User: The target is an ASPIC/UnbV domain-containing protein from an Acidobacteriota bacterium.

Target sequence: MNGPAYLLRNDGGNADHWMEIKTVGRESNRDGIGARVEVRTGAERQIDEVRSGGSYLSQNDLRLHFGLGSHVMVDEVTLRWPSGRVDRLRKVPANRLIIVEEGKGLVRAQP

Starting nanobody, numbered sequentially rather than by an antibody scheme: QVQLVESGGGLVQPGRSLRLSCAASGYTLRFNDIAWYRQAPGKQRELVASIYVFGATDYADSVKGRFTISRDNGKNTVYLQMNSLKPEDTAVYYCNVWDSDYWGQGTQVTVSS

Folding the sequences together gives this model.
């Protein structure tokens, strides 16, 4: 069907990229509740905090989710732990869960 | 705590090669971004090469094509292969985990005719 011009403008922004981050505390509490996580892609940055919200019965409930738009790679992930420790990772490919342990860095990644 | 030990430096003539090693204890290098830096007398410490957790690498323009950073996960060691060495490569070389303020003693590389 030939639609109006706006159908031709639908350019495939449907392939938005993402990253999920799960924290594992050591000096901080085990789930990393209170950790602040910053994700930077180019000039953009997003910050979120691991919170013990109403659904804390599984570790999947404590994952942070970041939308990356068209970026296929995160330039930098910074984790500031409740203990005051800071951990950083750079050049992390999009579209995966990463599990970061306080003081150790990336301990697991899942596509 | 983290201990980083650099080795493999020495005195060599221009055009020769050296391989530097960075071994770590108390830390798993495979899970972290690692970089080599160098500092010549009277100069600022400068970034030379980086290897990221997922395998990407970056190099300073002055060493691109001559130096190669690599990682051996089985030995918990990061290497810097330095080919076609020039007198301006003379410096103390350090490895560093990018998120840390801790530095080892470094290893001296001297390139002299």
């Amino acid at each position: 069907m030939n639609g109006p011009a706006y159908l031709l403008r639908n350019d495939g922004g449907n392939a938005d990229h993402w990253m999920e981050i799960k924290t594992v505390g050591r000096e901080s509490n085990r789930d990393g509740i209170g950790a602040r996580v910053e994700v930077r892609t180019g000039a953009e940055r997003q910050i979120d905090e691991v919170r013990s919200g109403g659904s804390y019965l599984s570790q999947n409930d404590l994952r942070l989710h970041f939308g990356l738009g068209s970026h296929v790679m995160v330039d930098e992930v910074t984790l500031r732990w409740p203990s005051g420790r800071v951990d950083r990772l750079r050049k992390v490919p999009a579209n995966r869960l990463i599990i970061v342990e306080e003081g150790k860095g990336l301990v697991r990644a899942q596509p | 705590q983290v201990q980083l030990v650099e080795s493999g430096g020495g005195l060599v003539q221009p055009g020769r090669s050296l391989r530097l090693s960075c071994a770590a204890s108390g830390y798993t290098l495979r899970f972290n971004d690692i970089a080599w830096y160098r500092q010549a007398p009277g100069k600022q410490r400068e970034l030379v090469a980086s290897i990221y957790v997922f395998g990407a690498t970056d190099y300073a323009d002055s060493v691109k094509g001559r130096f190669t950073i690599s990682r051996d996960n089985g030995k918990n060691t990061v290497y810097l292969q330095m080919n076609s060495l020039k007198p301006e490569d003379t410096a103390v070389y350090y490895c560093n985990v990018w998120d840390s303020d801790y530095w080892g003693q470094g290893t001296q590389v001297t390139v002299s005719s």

Advisor: All structures and binding effects discussed here are predicted by computation, not measured in a laboratory.

User: What does Ser100→Thr do in the binder's CDR3?

Advisor: Ser100 has no stable contact with the target. Predicted affinity increases greatly, and the variant becomes the template for further substitutions. Thr100 makes no lasting contact either, but binder Tyr27 gains a hydrogen bond to the backbone of target Lys104, while binder Phe31 and Val53 settle against target Lys104 and Leu89, respectively. The benefit is probably indirect.

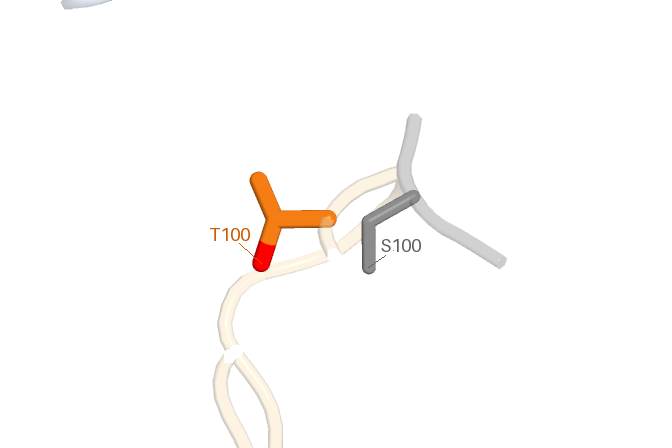
Ser100→Thr, with the old side chain gray and the new one orange; target residues, blue in close-ups, are too distant to appear here. In every panel, a dashed line is a polar contact in that particular model; the text follows the consensus of the predictions, so the two can differ.

User: And Val53→Thr in CDR2?

Advisor: Val53 rests against target Leu89 and Leu106. The substitution is predicted to be strongly deleterious. Threonine keeps only the Leu106 contact, and binder Phe31 loses its backbone hydrogen bond with that leucine and its packing against target Lys104. A hydroxyl likely suits this hydrophobic spot poorly.

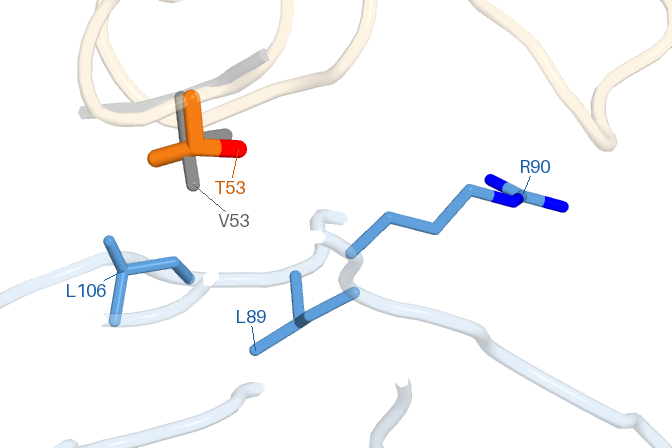
Val53→Thr beside target Leu89, Arg90 and Leu106.

User: What about Asp99→Tyr in CDR3?

Advisor: Asp99 lies against target Arg88 and forms a salt bridge with Arg90. Predicted affinity decreases sharply. The variant cannot be placed reliably, but removing a negative charge beside these arginines is a plausible cause.

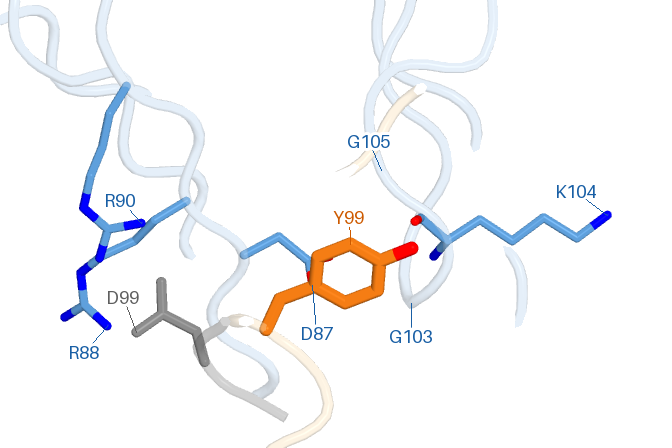
Asp99→Tyr overlaid on the template's pose, near target Asp87, Arg88 and Arg90.

User: How does Asp58→Tyr fare in CDR2?

Advisor: Asp58 only grazes target Lys91. The variant underperforms badly in silico, and its binding mode is uncertain. So faint a contact does not explain the loss, though longer-range charge attraction may matter.

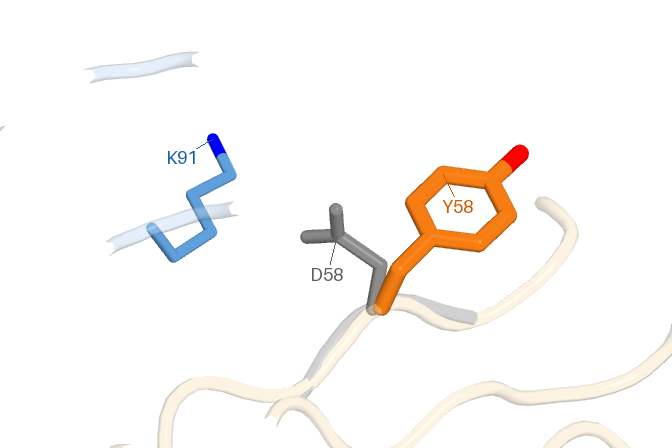
Asp58→Tyr superimposed on the template's pose, with target Lys91.

User: What happens with Ala56→Ile + Trp98→Glu?

Advisor: Ala56 in CDR2 brushes target Lys91, and Trp98 in CDR3 leans on target Arg90. The pair is predicted to be beneficial, and both enter the template. Ile56 packs against Lys91, Glu98 hardly reaches Arg90, and binder Tyr27 adds packing with target Lys104. Either a larger nonpolar side chain or extra negative charge could help; their effects are not separated.

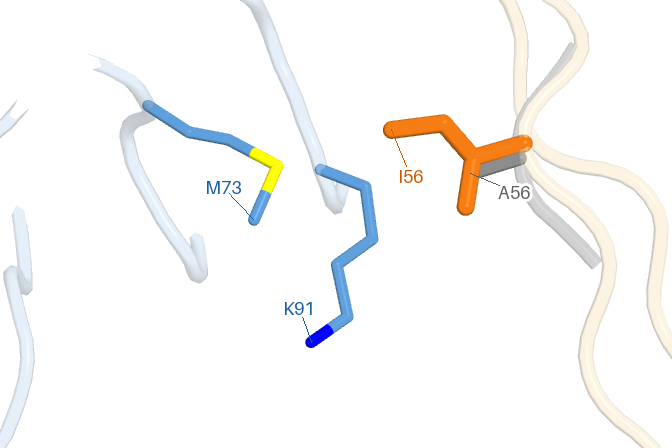
Ala56→Ile with target Met73 and Lys91.

User: And Asn32→Arg + Val53→Thr?

Advisor: Asn32 in CDR1 lightly touches target Arg88, Leu89 and Lys104, while Val53 sits against Leu89. This round is predicted to be neutral, so the template stays. Arg32 forms a salt bridge with target Asp87 and hydrogen bonds to the backbone of Gly103 and Lys104, but approaches the target's like-charged Arg85. Thr53 shifts to target Leu106. The arginine's gains may offset a cost from threonine.

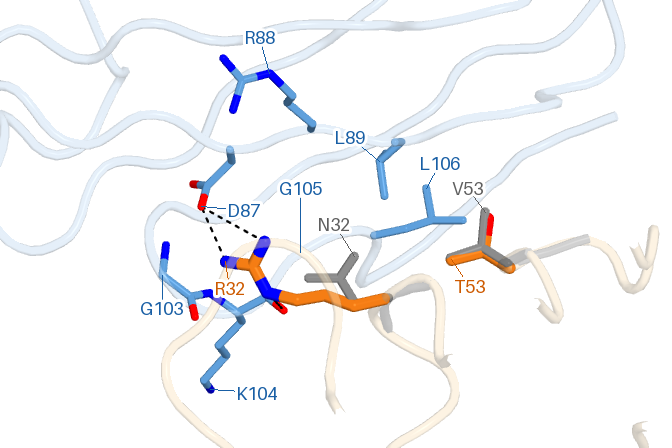
Asn32→Arg + Val53→Thr among target Asp87, Leu89, Gly103, Lys104 and Leu106.

User: What does Phe31→Lys + Asp33→Tyr do in CDR1?

Advisor: Phe31 lies along target Lys104 through Val107, sharing a backbone hydrogen bond with Leu106. Asp33 engages both the backbone and the charge of target Arg90. There is a large decrease in predicted affinity, and no dependable pose emerges. Lost aromatic packing, a lost salt bridge or both could be responsible.

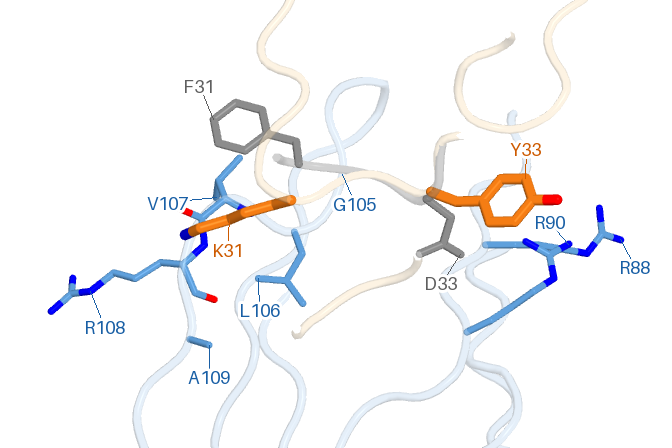
Phe31→Lys + Asp33→Tyr overlaid on the template's pose, near target Arg90, Leu106 and Val107.

User: How about Arg30→Leu, also in CDR1?

Advisor: Arg30 just skims target Val107. Predicted affinity decreases steeply. Leu30 finds no steady partner, binder Tyr27 lets go of target Lys104, and binder Asp33 loses its salt bridge, although binder Asn32 gains a hydrogen bond to the Lys104 backbone. Arg30 may help maintain the loop's shape.

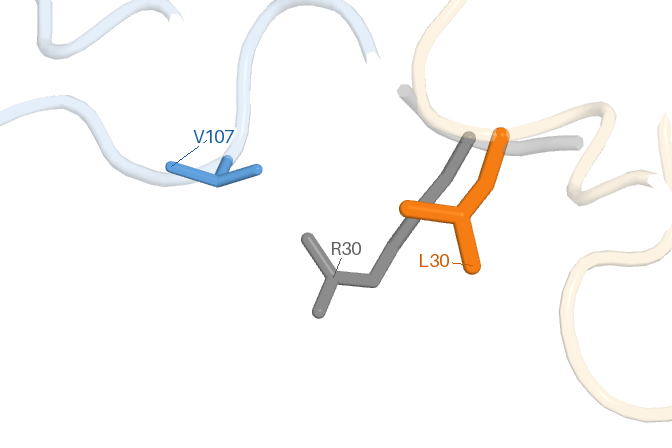
Arg30→Leu beside target Val107.

User: What comes of Tyr27→Phe + Glu98→Asp?

Advisor: Tyr27 in CDR1 rests on target Lys104 and hydrogen bonds to its backbone; Glu98 has only marginal contact with target Arg90. In silico, the pair underperforms by a wide margin, leaving the geometry uncertain. Phenylalanine lacks the hydroxyl that probably makes that bond, but the shorter acid could also contribute.

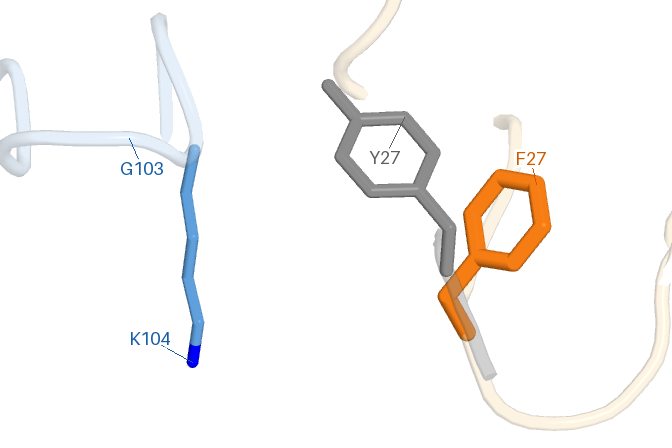
Tyr27→Phe with target Gly103 and Lys104.

User: And Asp33→Tyr + Tyr52→Arg?

Advisor: Asp33 holds target Arg90, and Tyr52 in CDR2 lies against target Arg90 and Lys91. The combination is predicted to be highly deleterious. No trustworthy pose results, but removing an acid and adding a base beside positive residues likely creates repulsion.

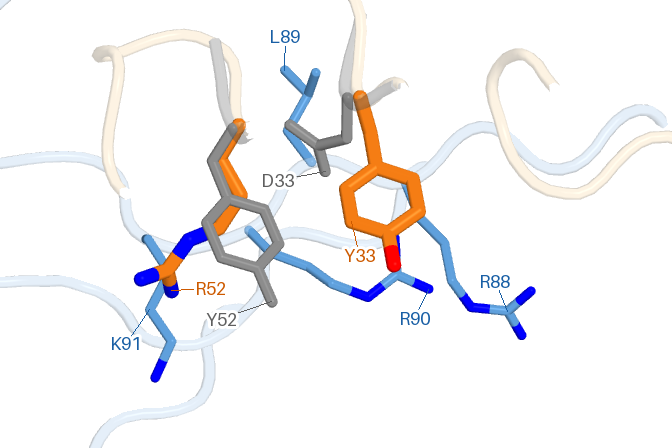
Asp33→Tyr + Tyr52→Arg placed on the template's pose, with target Arg88 through Lys91.

User: What about Thr28→Glu + Asn32→Arg in CDR1?

Advisor: Thr28 has no persistent contact, and Asn32 only brushes target Arg88, Leu89 and Lys104. This variant outperforms the template in silico and replaces it. Arg32 pairs with target Asp87, packs against Lys104 and hydrogen bonds to the backbone of Gly103 and Lys104. Binder Val53 gains packing with target Leu106, while binder Phe31 loses some of its own. Glu28 has no steady partner, so arginine looks the likelier contributor, though it is never tested alone.

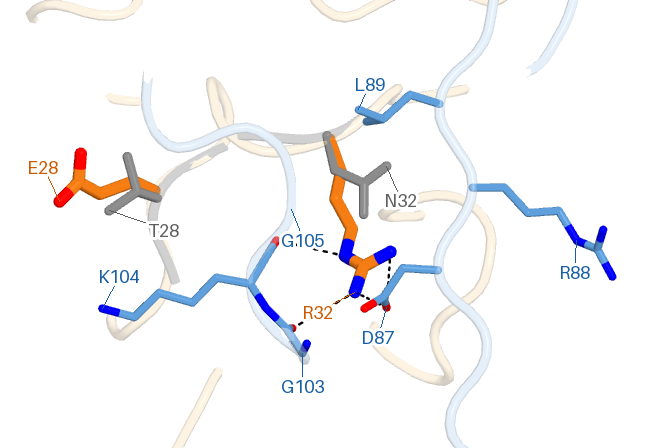
Thr28→Glu + Asn32→Arg with target Asp87, Gly103 and Lys104.

User: How does Val53→Tyr do?

Advisor: Val53 touches target Leu89 and Leu106. Predicted affinity decreases greatly. Tyrosine keeps both contacts and adds target Arg90 and Val92, but binder Phe54 loses target Val92 and Leu106, and binder Asp99 loses a salt bridge with target Arg88. The larger ring seems to gain contacts by displacing its neighbor.

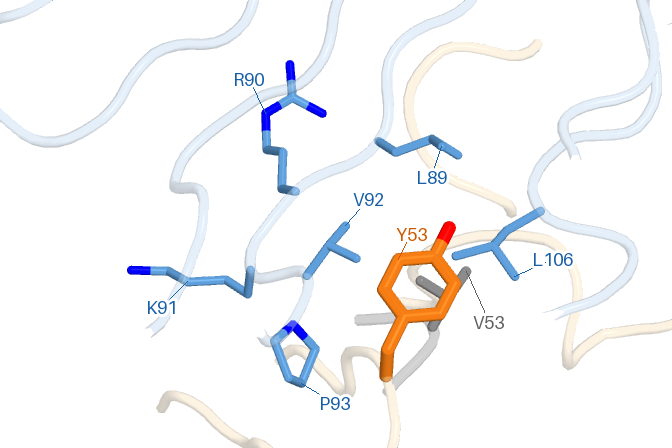
Val53→Tyr among target Leu89, Arg90, Val92 and Leu106.

User: And Phe54→Asp in CDR2?

Advisor: Phe54 nestles among target Val92, Pro93, Arg96, Ile98, Leu106 and Ala109. The substitution is predicted to be severely deleterious, with no reliable placement of the binder. A small, charged side chain probably cannot fill this largely hydrophobic pocket and is costly to bury.

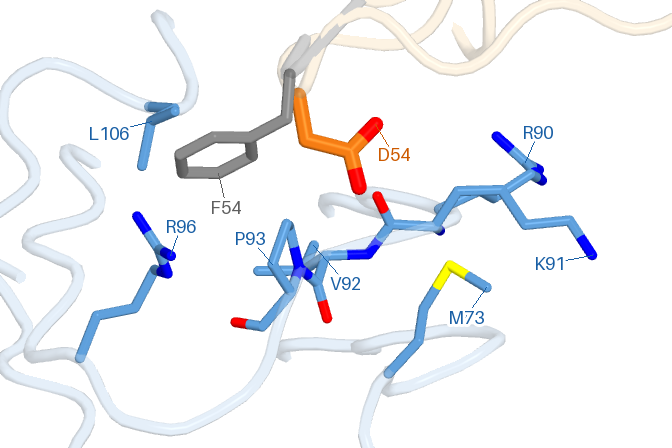
Phe54→Asp overlaid on the template's pose, near target Val92, Pro93, Arg96 and Leu106.

User: What does Asp99→Arg do?

Advisor: In the current template, Asp99 forms salt bridges with target Arg88 and Arg90. The variant underperforms heavily in silico. Arg99 lies instead against target Val86 and the like-charged Arg85, and binder Asp33 also loses its salt bridge. As with tyrosine here, the missing negative charge is the likely problem.

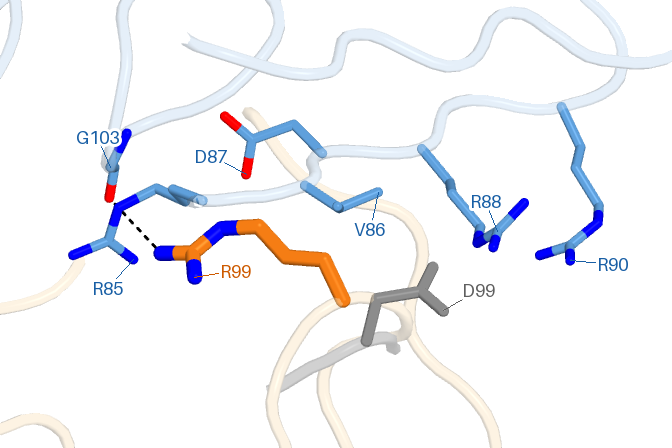
Asp99→Arg with target Arg85, Val86, Arg88 and Arg90.

User: How about Phe54→Trp?

Advisor: Phe54 occupies the pocket around target Val92, Ile98 and Leu106. Predicted affinity decreases, though less than with aspartate. Tryptophan touches the same residues as phenylalanine, so contacts alone do not explain the loss; its larger ring may fit less comfortably.

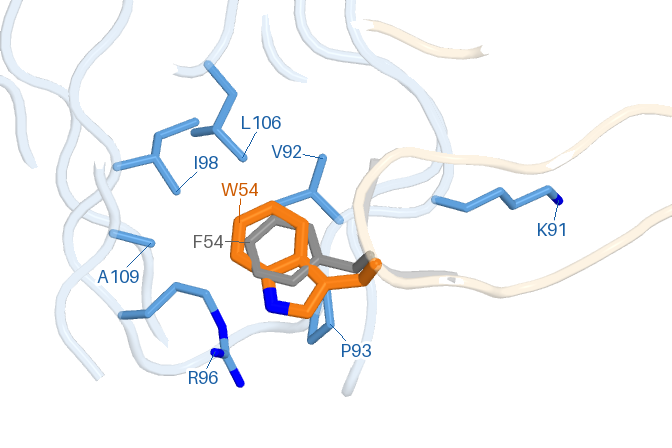
Phe54→Trp among target Val92, Pro93, Arg96, Ile98, Leu106 and Ala109.

User: And Asp33→Glu + Phe54→Arg?

Advisor: Asp33 grips target Arg90, while Phe54 fills the hydrophobic pocket. Predicted affinity decreases sharply, and the pose is unresolved. Burying arginine is probably unfavorable, and the longer glutamate may also disturb the bonds to Arg90.

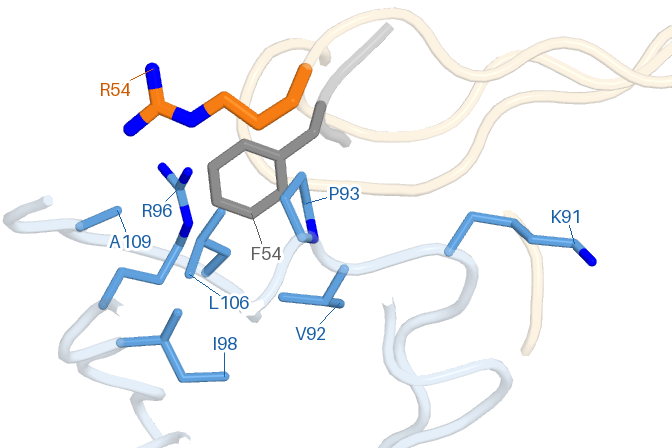
Phe54→Arg superimposed on the template's pose, near target Val92, Arg96, Ile98 and Leu106.

User: Which design is best overall?

Advisor: The template carrying Thr28→Glu + Asn32→Arg + Ala56→Ile + Trp98→Glu + Ser100→Thr far outperforms the starting nanobody in silico, and its interface is predicted with confidence.

Final sequence: QVQLVESGGGLVQPGRSLRLSCAASGYELRFRDIAWYRQAPGKQRELVASIYVFGITDYADSVKGRFTISRDNGKNTVYLQMNSLKPEDTAVYYCNVEDTDYWGQGTQVTVSS

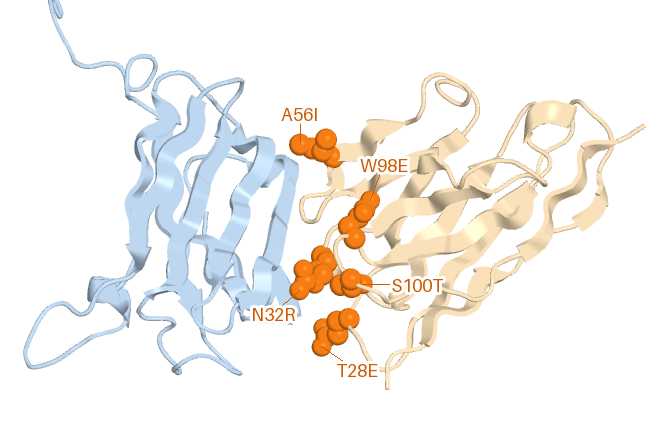
The final complex, with the target pale blue, the binder pale orange and the substituted side chains as orange spheres.

User: What does this target want from a binder?

Advisor: The predictions favor complementary charges: binder Asp33 and Asp99 facing the target's Arg88 and Arg90 patch, and binder Arg32 facing target Asp87. They also favor hydrogen bonds from binder Tyr27, Arg32 and the Phe31 backbone to the target backbone between Gly103 and Leu106.

In CDR2, they favor well-sized hydrophobic side chains: compact Val53 against the target's leucines, Phe54 in the pocket, and Tyr52 and Ile56 along target Lys91. Binder Thr100, Arg30 and Asp58 are preferred to the alternatives tried, despite little or no direct contact.

The predictions argue against removing acids near the basic patch, adding polarity or bulk at binder position 53, and placing a charge or a larger ring at position 54.